Substitutions in a nanobody modelled against a tail fiber assembly protein

The target was a tail fiber assembly protein from Enterobacterales: MIYALIKDAIVQNVVVCDTDNSAKELFADFTVINIDGLDVGIGWGYEGDSFIAPPPPETPPEEIAAGRLNTAQAEYDRATDEINKRNEQIDDSDYEGTTEDAVKAELAEWTQYRKELRSYIKNNDGTVNLPSSPEK

The starting nanobody, numbered sequentially rather than by an antibody scheme, was: EVQLVESGGGLVQAGGSLRLSCAASGSTLSTDFLRWYRQAPGKQRELVASIFYSGTTIYVDSVKGRFTISRDNAENTLYLQMNSLKPEDTAVYYCWDRAFYGGVTDYWGQGTQVTVSS

In silico complex, binder last:
Amino acid sequence: MIYALIKDAIVQNVVVCDTDNSAKELFADFTVINIDGLDVGIGWGYEGDSFIAPPPPETPPEEIAAGRLNTAQAEYDRATDEINKRNEQIDDSDYEGTTEDAVKAELAEWTQYRKELRSYIKNNDGTVNLPSSPEK
Amino acid sequence: EVQLVESGGGLVQAGGSLRLSCAASGSTLSTDFLRWYRQAPGKQRELVASIFYSGTTIYVDSVKGRFTISRDNAENTLYLQMNSLKPEDTAVYYCWDRAFYGGVTDYWGQGTQVTVSS
Repeated sequence: MIYALIKDAIVQNVVVCDTDNSAKELFADFTVINIDGLDVGIGWGYEGDSFIAPPPPETPPEEIAAGRLNTAQAEYDRATDEINKRNEQIDDSDYEGTTEDAVKAELAEWTQYRKELRSYIKNNDGTVNLPSSPEK
Repeated sequence: EVQLVESGGGLVQAGGSLRLSCAASGSTLSTDFLRWYRQAPGKQRELVASIFYSGTTIYVDSVKGRFTISRDNAENTLYLQMNSLKPEDTAVYYCWDRAFYGGVTDYWGQGTQVTVSS
């Protein structure tokens, strides 16, 4: 049978013993819990008779910052496409499922968003959060 | 969790004014992209005005020059000042918040009724 050895609310080790009594005698300095059929390992928490999965590894700050700068470039291109789409609708007077007022306001929002992305890219500081887009 | 509560709606005669408020809790509006929407009976919900975290404002043409969107960061409140009201402005008005951190969740207020009598 498989047992978790718990100390300080953390699974310190996982061991194989024949019986609960032998596991408790051998590892008397630990809280000993049978974990047969459970997906539990070293580093898991144990509180309130429940096992707690460890948090996922954190992404390094420099990768987060580089990711934001790459996203800003992609968002700039997306904003350009959305601007072109609204200009085409206005040029064609084609407002299927919408209104001229809505299309013009959306154009203004996408234009402002692209201006903010341009400033973000120029400042080149991915530690600052990205501007919010008009649409997800 | 984020909660948005609109107030300041009511009945007003054409040519009158109202000031709508949207008080936020659980979020800081100062860094968010914010909008007012409205929905008249039997119509689609439509954009009225928006304000970027930078302070830049956008209006639909039908309200431009009459309505002013603003944000008070100290009060954590979004405003819509509505002047020269017309019967066609009659609607339920909603505030909307897209959080600065990527807009994973859009938050809506419950709405406040504005009725403009001729």

All structures and binding changes were computed predictions, not measurements.

The first variant combined F33G and I58K. The binder's Phe33, in CDR1, had rested against the target's Glu109, Ser133 and Pro134, and Ile58, in CDR2, against Ala105, Ala108 and Glu109 on a target helix. With both substitutions adopted, the binder was predicted to bind far more loosely. No reliable complex emerged. Two hydrophobic contacts had been given up together, so neither could be blamed alone.

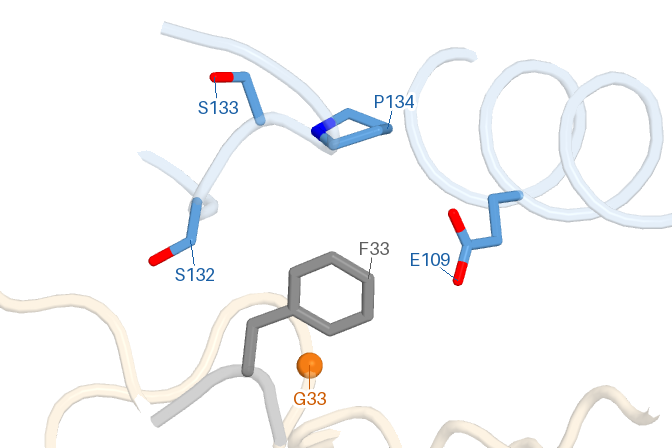
F33G near target Glu109 and Pro134, with the variant laid onto the earlier pose (old side chain gray, new orange, target residues blue). Throughout, dashed lines are the polar contacts of just the one model drawn; a bond that most other predictions lack is treated as absent in the text.

F33R replaced the same ring, alongside Y53N at a CDR2 tyrosine with no steady target contact. For predicted binding, the pair was very harmful. The binder could not be placed with confidence, although arginine might in principle have paired with the target's Glu109.

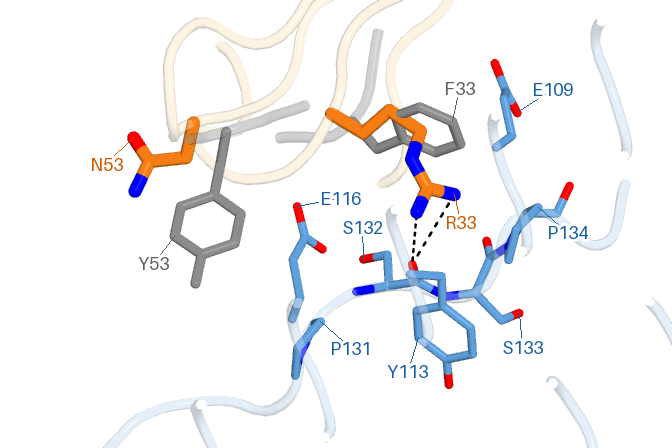
F33R and Y53N with target Glu109, Glu116 and Pro134.

Y53R changed that unengaged tyrosine alone. Against the target, it made for a better binder in the prediction and entered the parent sequence. Arg53 hydrogen-bonded to the backbone of the target's Asn129 and Leu130, while the binder's Ser62 lost a backbone hydrogen bond to target Asp101. Arginine's long reach and multiple donors probably suited the carbonyls of this loop.

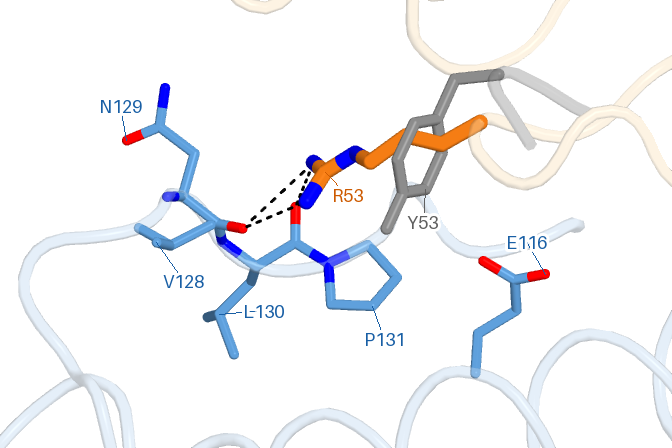
Y53R beside target Asn129 and Leu130.

R35G removed a CDR1 arginine that had formed a salt bridge with the target's Glu109 and a hydrogen bond to the backbone of Pro134. Once it was adopted, modelled binding was much looser. No dependable pose remained, suggesting that Arg35 anchored the binder by engaging a target helix and loop at once.

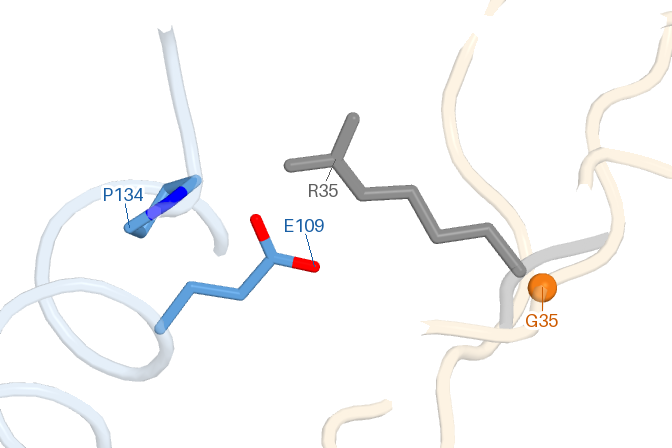
R35G near target Glu109 and Pro134, with the variant laid onto the earlier pose.

R53H replaced the arginine bonded to the target loop, while V104E changed a CDR3 valine that lay against the target's Lys136 and hydrogen-bonded to it through its own backbone. For predicted binding, the pair was inconsequential, and the parent sequence stayed. His53 made no steady contact, and Glu104 kept only the backbone bond. Either the arginine's bonds were dispensable here or the glutamate compensated in a way the contacts did not show.

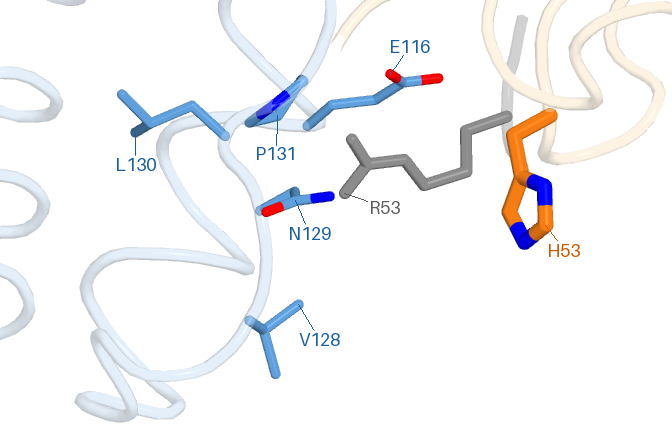
R53H beside target Asn129 and Leu130.

D32N altered a CDR1 aspartate that grazed the target's Leu130 and Ser132, and R53Y reversed the earlier substitution at position 53. Together they made for a much worse predicted binder. Neither new residue held a steady contact. Losing the arginine's bonds may have contributed, but hardly explained so large a decline.

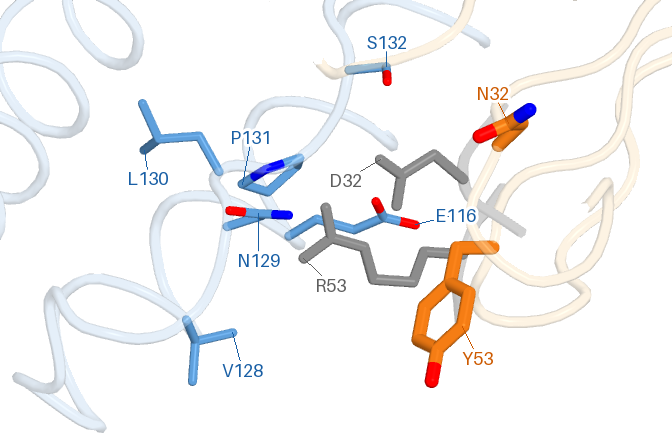
R53Y and D32N near target Asn129, Leu130 and Ser132.

F52Y added a hydroxyl to a CDR2 ring nestled against the target's Glu109, Gln112, Tyr113 and Glu116. With this substitution, the binder was expected to bind far more loosely. No credible complex was found. The helical surface apparently fitted phenylalanine closely and accommodated a polar tip poorly.

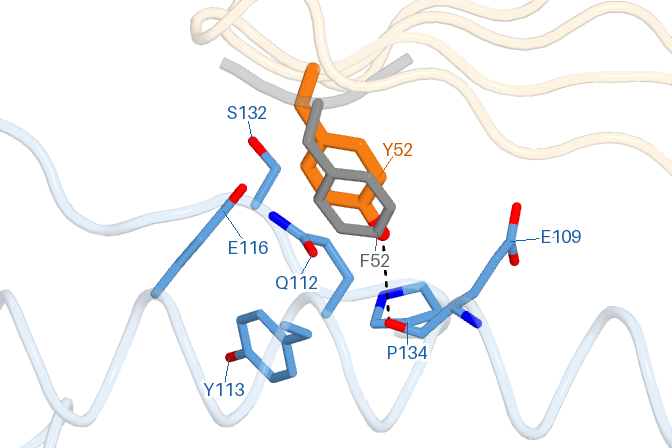
F52Y among target Glu109, Gln112, Tyr113 and Glu116.

F52I replaced that ring with a branched chain, while T105E changed a CDR3 threonine that brushed the target's Lys136. For computed binding, the combination was severely harmful. The pose became uncertain. Isoleucine may have been unable to reproduce the ring's flat contact, though the glutamate's share was unknown.

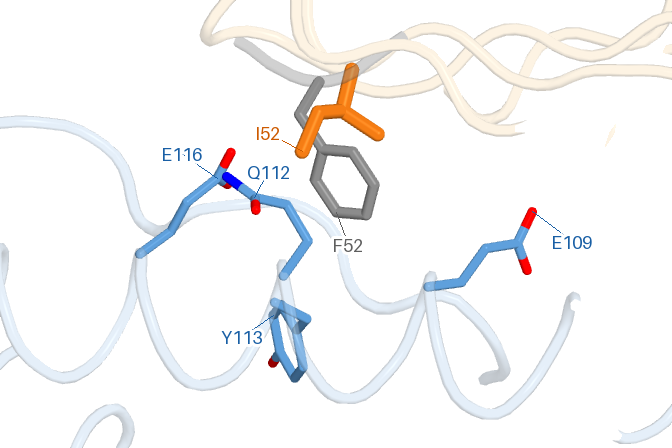
F52I among target Glu109, Gln112, Tyr113 and Glu116.

R53Y again removed the arginine bonded to the target loop, this time with G102D at a CDR3 glycine lacking steady contacts. The pair made for a worse binder in the prediction. Neither new residue engaged the target, although the binder's Asp106 gained a salt bridge to target Lys136. That gain evidently did not offset the combined cost.

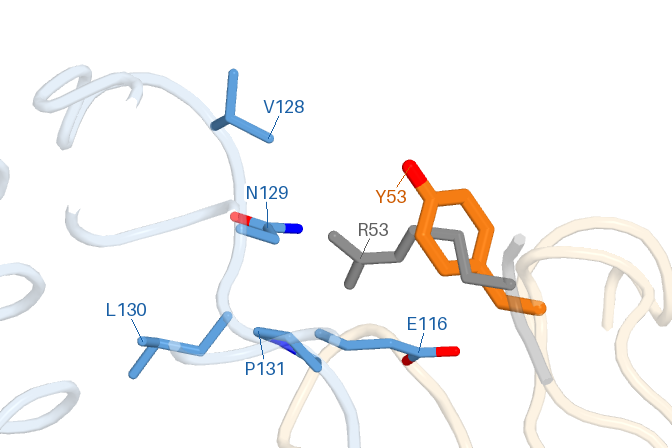
R53Y beside target Asn129 and Leu130.

R98I replaced a CDR3 arginine that lay against the target's Ser132 and Glu135 and hydrogen-bonded to the backbone of Ser133 and Pro134. Once it was adopted, predicted binding was looser. The binder took a different pose, with Ile98 only skimming the target's Thr59 and Ile64. A branched hydrophobic group may have sat poorly beside the original, largely polar loop.

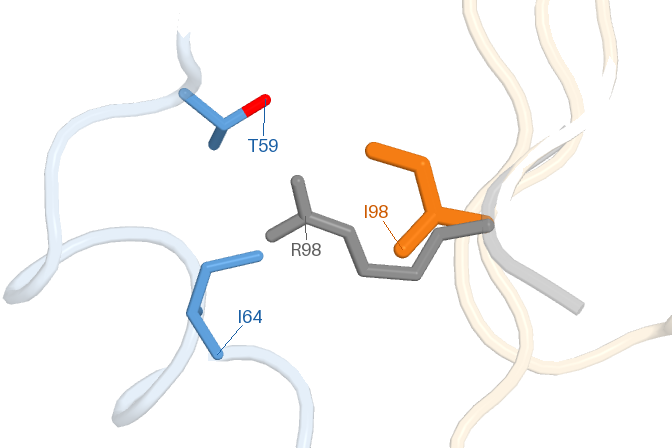
R98I near target Thr59 and Ile64, with the old binder laid onto the new pose.

D32N was paired with D106H. These binder aspartates had made only glancing contacts, the first with the target's Leu130 and Ser132 and the second with Lys136. For modelled binding, the pair was harmful. Asn32 hydrogen-bonded to target Ser132 and His106 to Glu135, and other contacts appeared. However, the binder's Arg35 lost its bond to Pro134, Phe33 its contact with Ser133, and Val104 its bond to Lys136. The new interactions seemed to come at the expense of more useful ones.

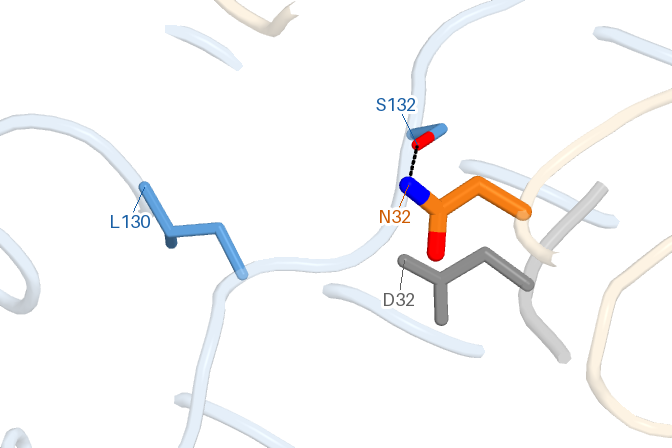
D32N beside target Leu130 and Ser132.

V104W enlarged the valine that touched and hydrogen-bonded to the target's Lys136. It made for an essentially unchanged predicted binder and was not kept. Trp104 lay against target Ser132 and Lys136 without the backbone bond, suggesting a tolerant position at the edge of the interface.

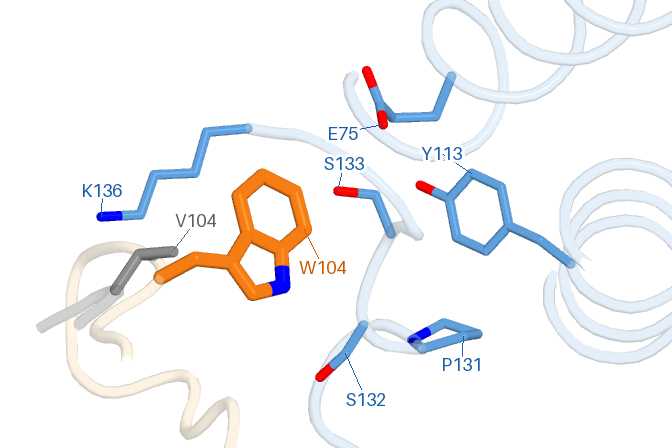
V104W near target Ser132 and Lys136.

R35L removed the arginine linking the target's Glu109 and Pro134, while I58L reshaped the side chain resting on Ala108 and Glu109. With both adopted, computed binding was far looser. No trustworthy pose was obtained. Leucine could supply neither of the arginine's polar interactions, a plausible cause given R35G, but the effect of I58L remained unresolved.

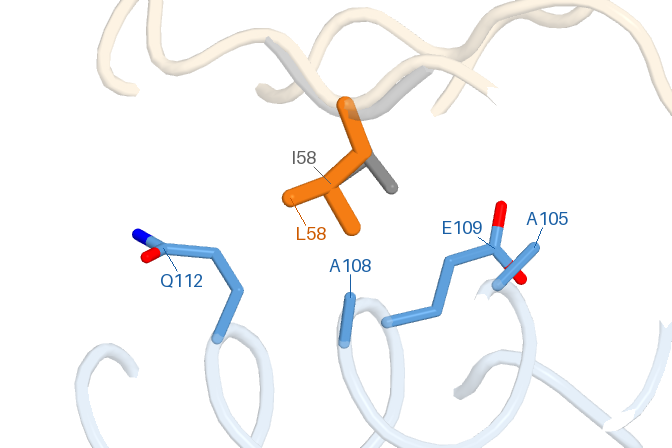
I58L near target Ala108 and Glu109, with the variant laid onto the earlier pose.

F33N alone replaced the ring that lay along the target's Ser132, Ser133 and Pro134 in the parent sequence. For predicted binding, it was very harmful. The binder had no well-defined placement. Aromatic rings often pair favorably with proline, and a small amide probably could not replace that contact.

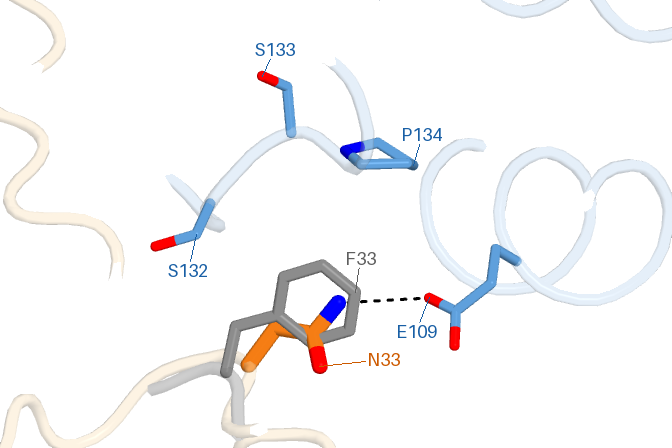
F33N beside target Ser132, Ser133 and Pro134.

F33V shrank the same side chain, while S50W enlarged a CDR2 serine that hydrogen-bonded to the target's Glu109. The pair made for a far worse modelled binder. No reliable arrangement emerged. Valine may have left a gap, tryptophan may have crowded the glutamate, or both.

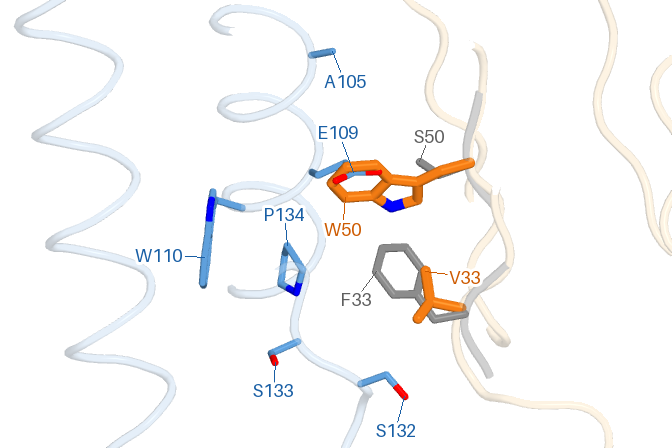
F33V and S50W near target Glu109 and Pro134, with the variant laid onto the earlier pose.

F33W and F52Y enlarged the rings facing the target's Pro134 loop and Glu109 helix, respectively. Once both were adopted, the binder was predicted to bind much more loosely. The complex was again poorly defined. Because F52Y had been damaging alone, this revealed little about tryptophan at position 33.

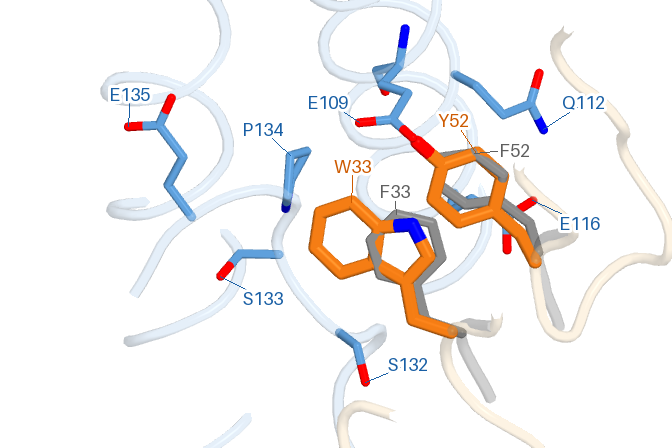
F33W and F52Y near target Glu109, Gln112 and Pro134, with the variant laid onto the earlier pose.

T56A trimmed a CDR2 threonine that touched and hydrogen-bonded to the target's Gln112, and R98G removed the arginine lying along target residues Ser132 to Glu135. For predicted binding, the pair was beneficial, and both joined the parent sequence. Ala56 still touched Gln112, while Gly98 only grazed Ser132. The binder's Ser50 gained packing against target Glu109 and Ser54 a backbone hydrogen bond to Glu116, although Val104 lost its bond to Lys136. Smaller side chains may have let CDR2 settle against the helix, but neither substitution could be credited separately. Arg98 was evidently dispensable in this setting, despite the result with isoleucine.

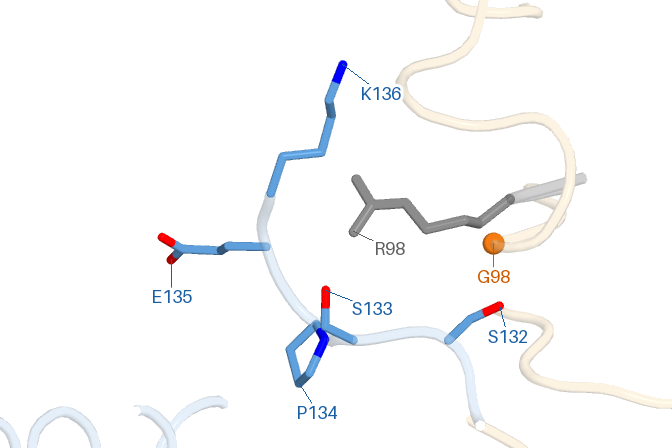
R98G beside target Ser132, Ser133, Pro134 and Glu135.

F52Y modified the helix-facing ring in this new parent sequence, together with Y101Q at a CDR3 tyrosine resting on the target's Lys136. They made for a much worse predicted binder. Tyr52 kept the ring's contacts and added a hydrogen bond to the backbone of target Glu109, but Gln101 scarcely reached Lys136. The binder's Phe33 also lost contact with Glu109, and Ser54 its backbone bond to Glu116. The hydroxyl may have disturbed its neighbors, though Y101Q could also have contributed.

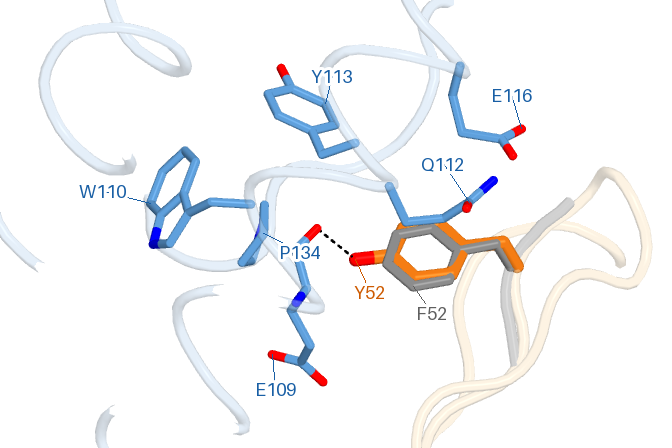
F52Y among target Glu109, Gln112, Tyr113 and Glu116.

The best design carried Y53R, T56A and R98G, had a confidently modelled interface, and was predicted to bind far better than the starting nanobody: EVQLVESGGGLVQAGGSLRLSCAASGSTLSTDFLRWYRQAPGKQRELVASIFRSGATIYVDSVKGRFTISRDNAENTLYLQMNSLKPEDTAVYYCWDGAFYGGVTDYWGQGTQVTVSS

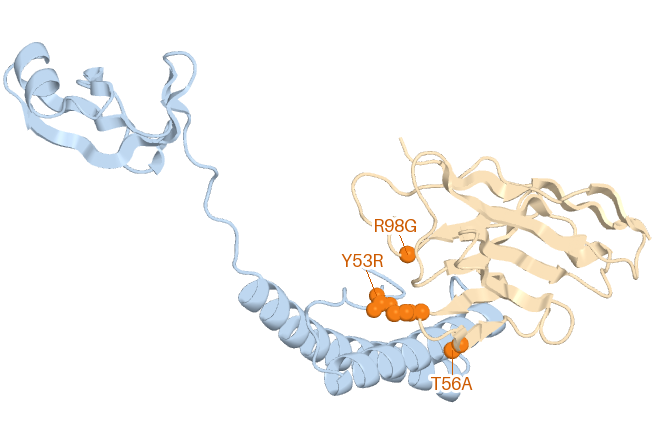
The final complex, with the target pale blue, the binder pale orange and side chains differing from the start shown as orange spheres.

The predictions favored a binder that gripped both the target's Glu109 helix and its loop from Asn129 to Pro134. Three binder residues appeared to carry the interface: Phe33 as a ring against Pro134, Arg35 as a cationic link between Glu109 and the loop backbone, and Phe52 as an unsubstituted ring along the helix. Every variant that altered one of them fared far worse.

Around this core, the predictions favored arginine at position 53 to reach the loop backbone, though histidine was tolerated alongside V104E, and they favored alanine at 56 together with glycine at 98. Serines at 50 and 54 supplied hydrogen bonds to the target's glutamates and Ile58 covered its Ala108, but none was tested alone. Position 104 accepted varied side chains. The predictions argued against isoleucine at 98, a hydroxyl on the ring at 52, and new polar contacts gained at the cost of those made by the core.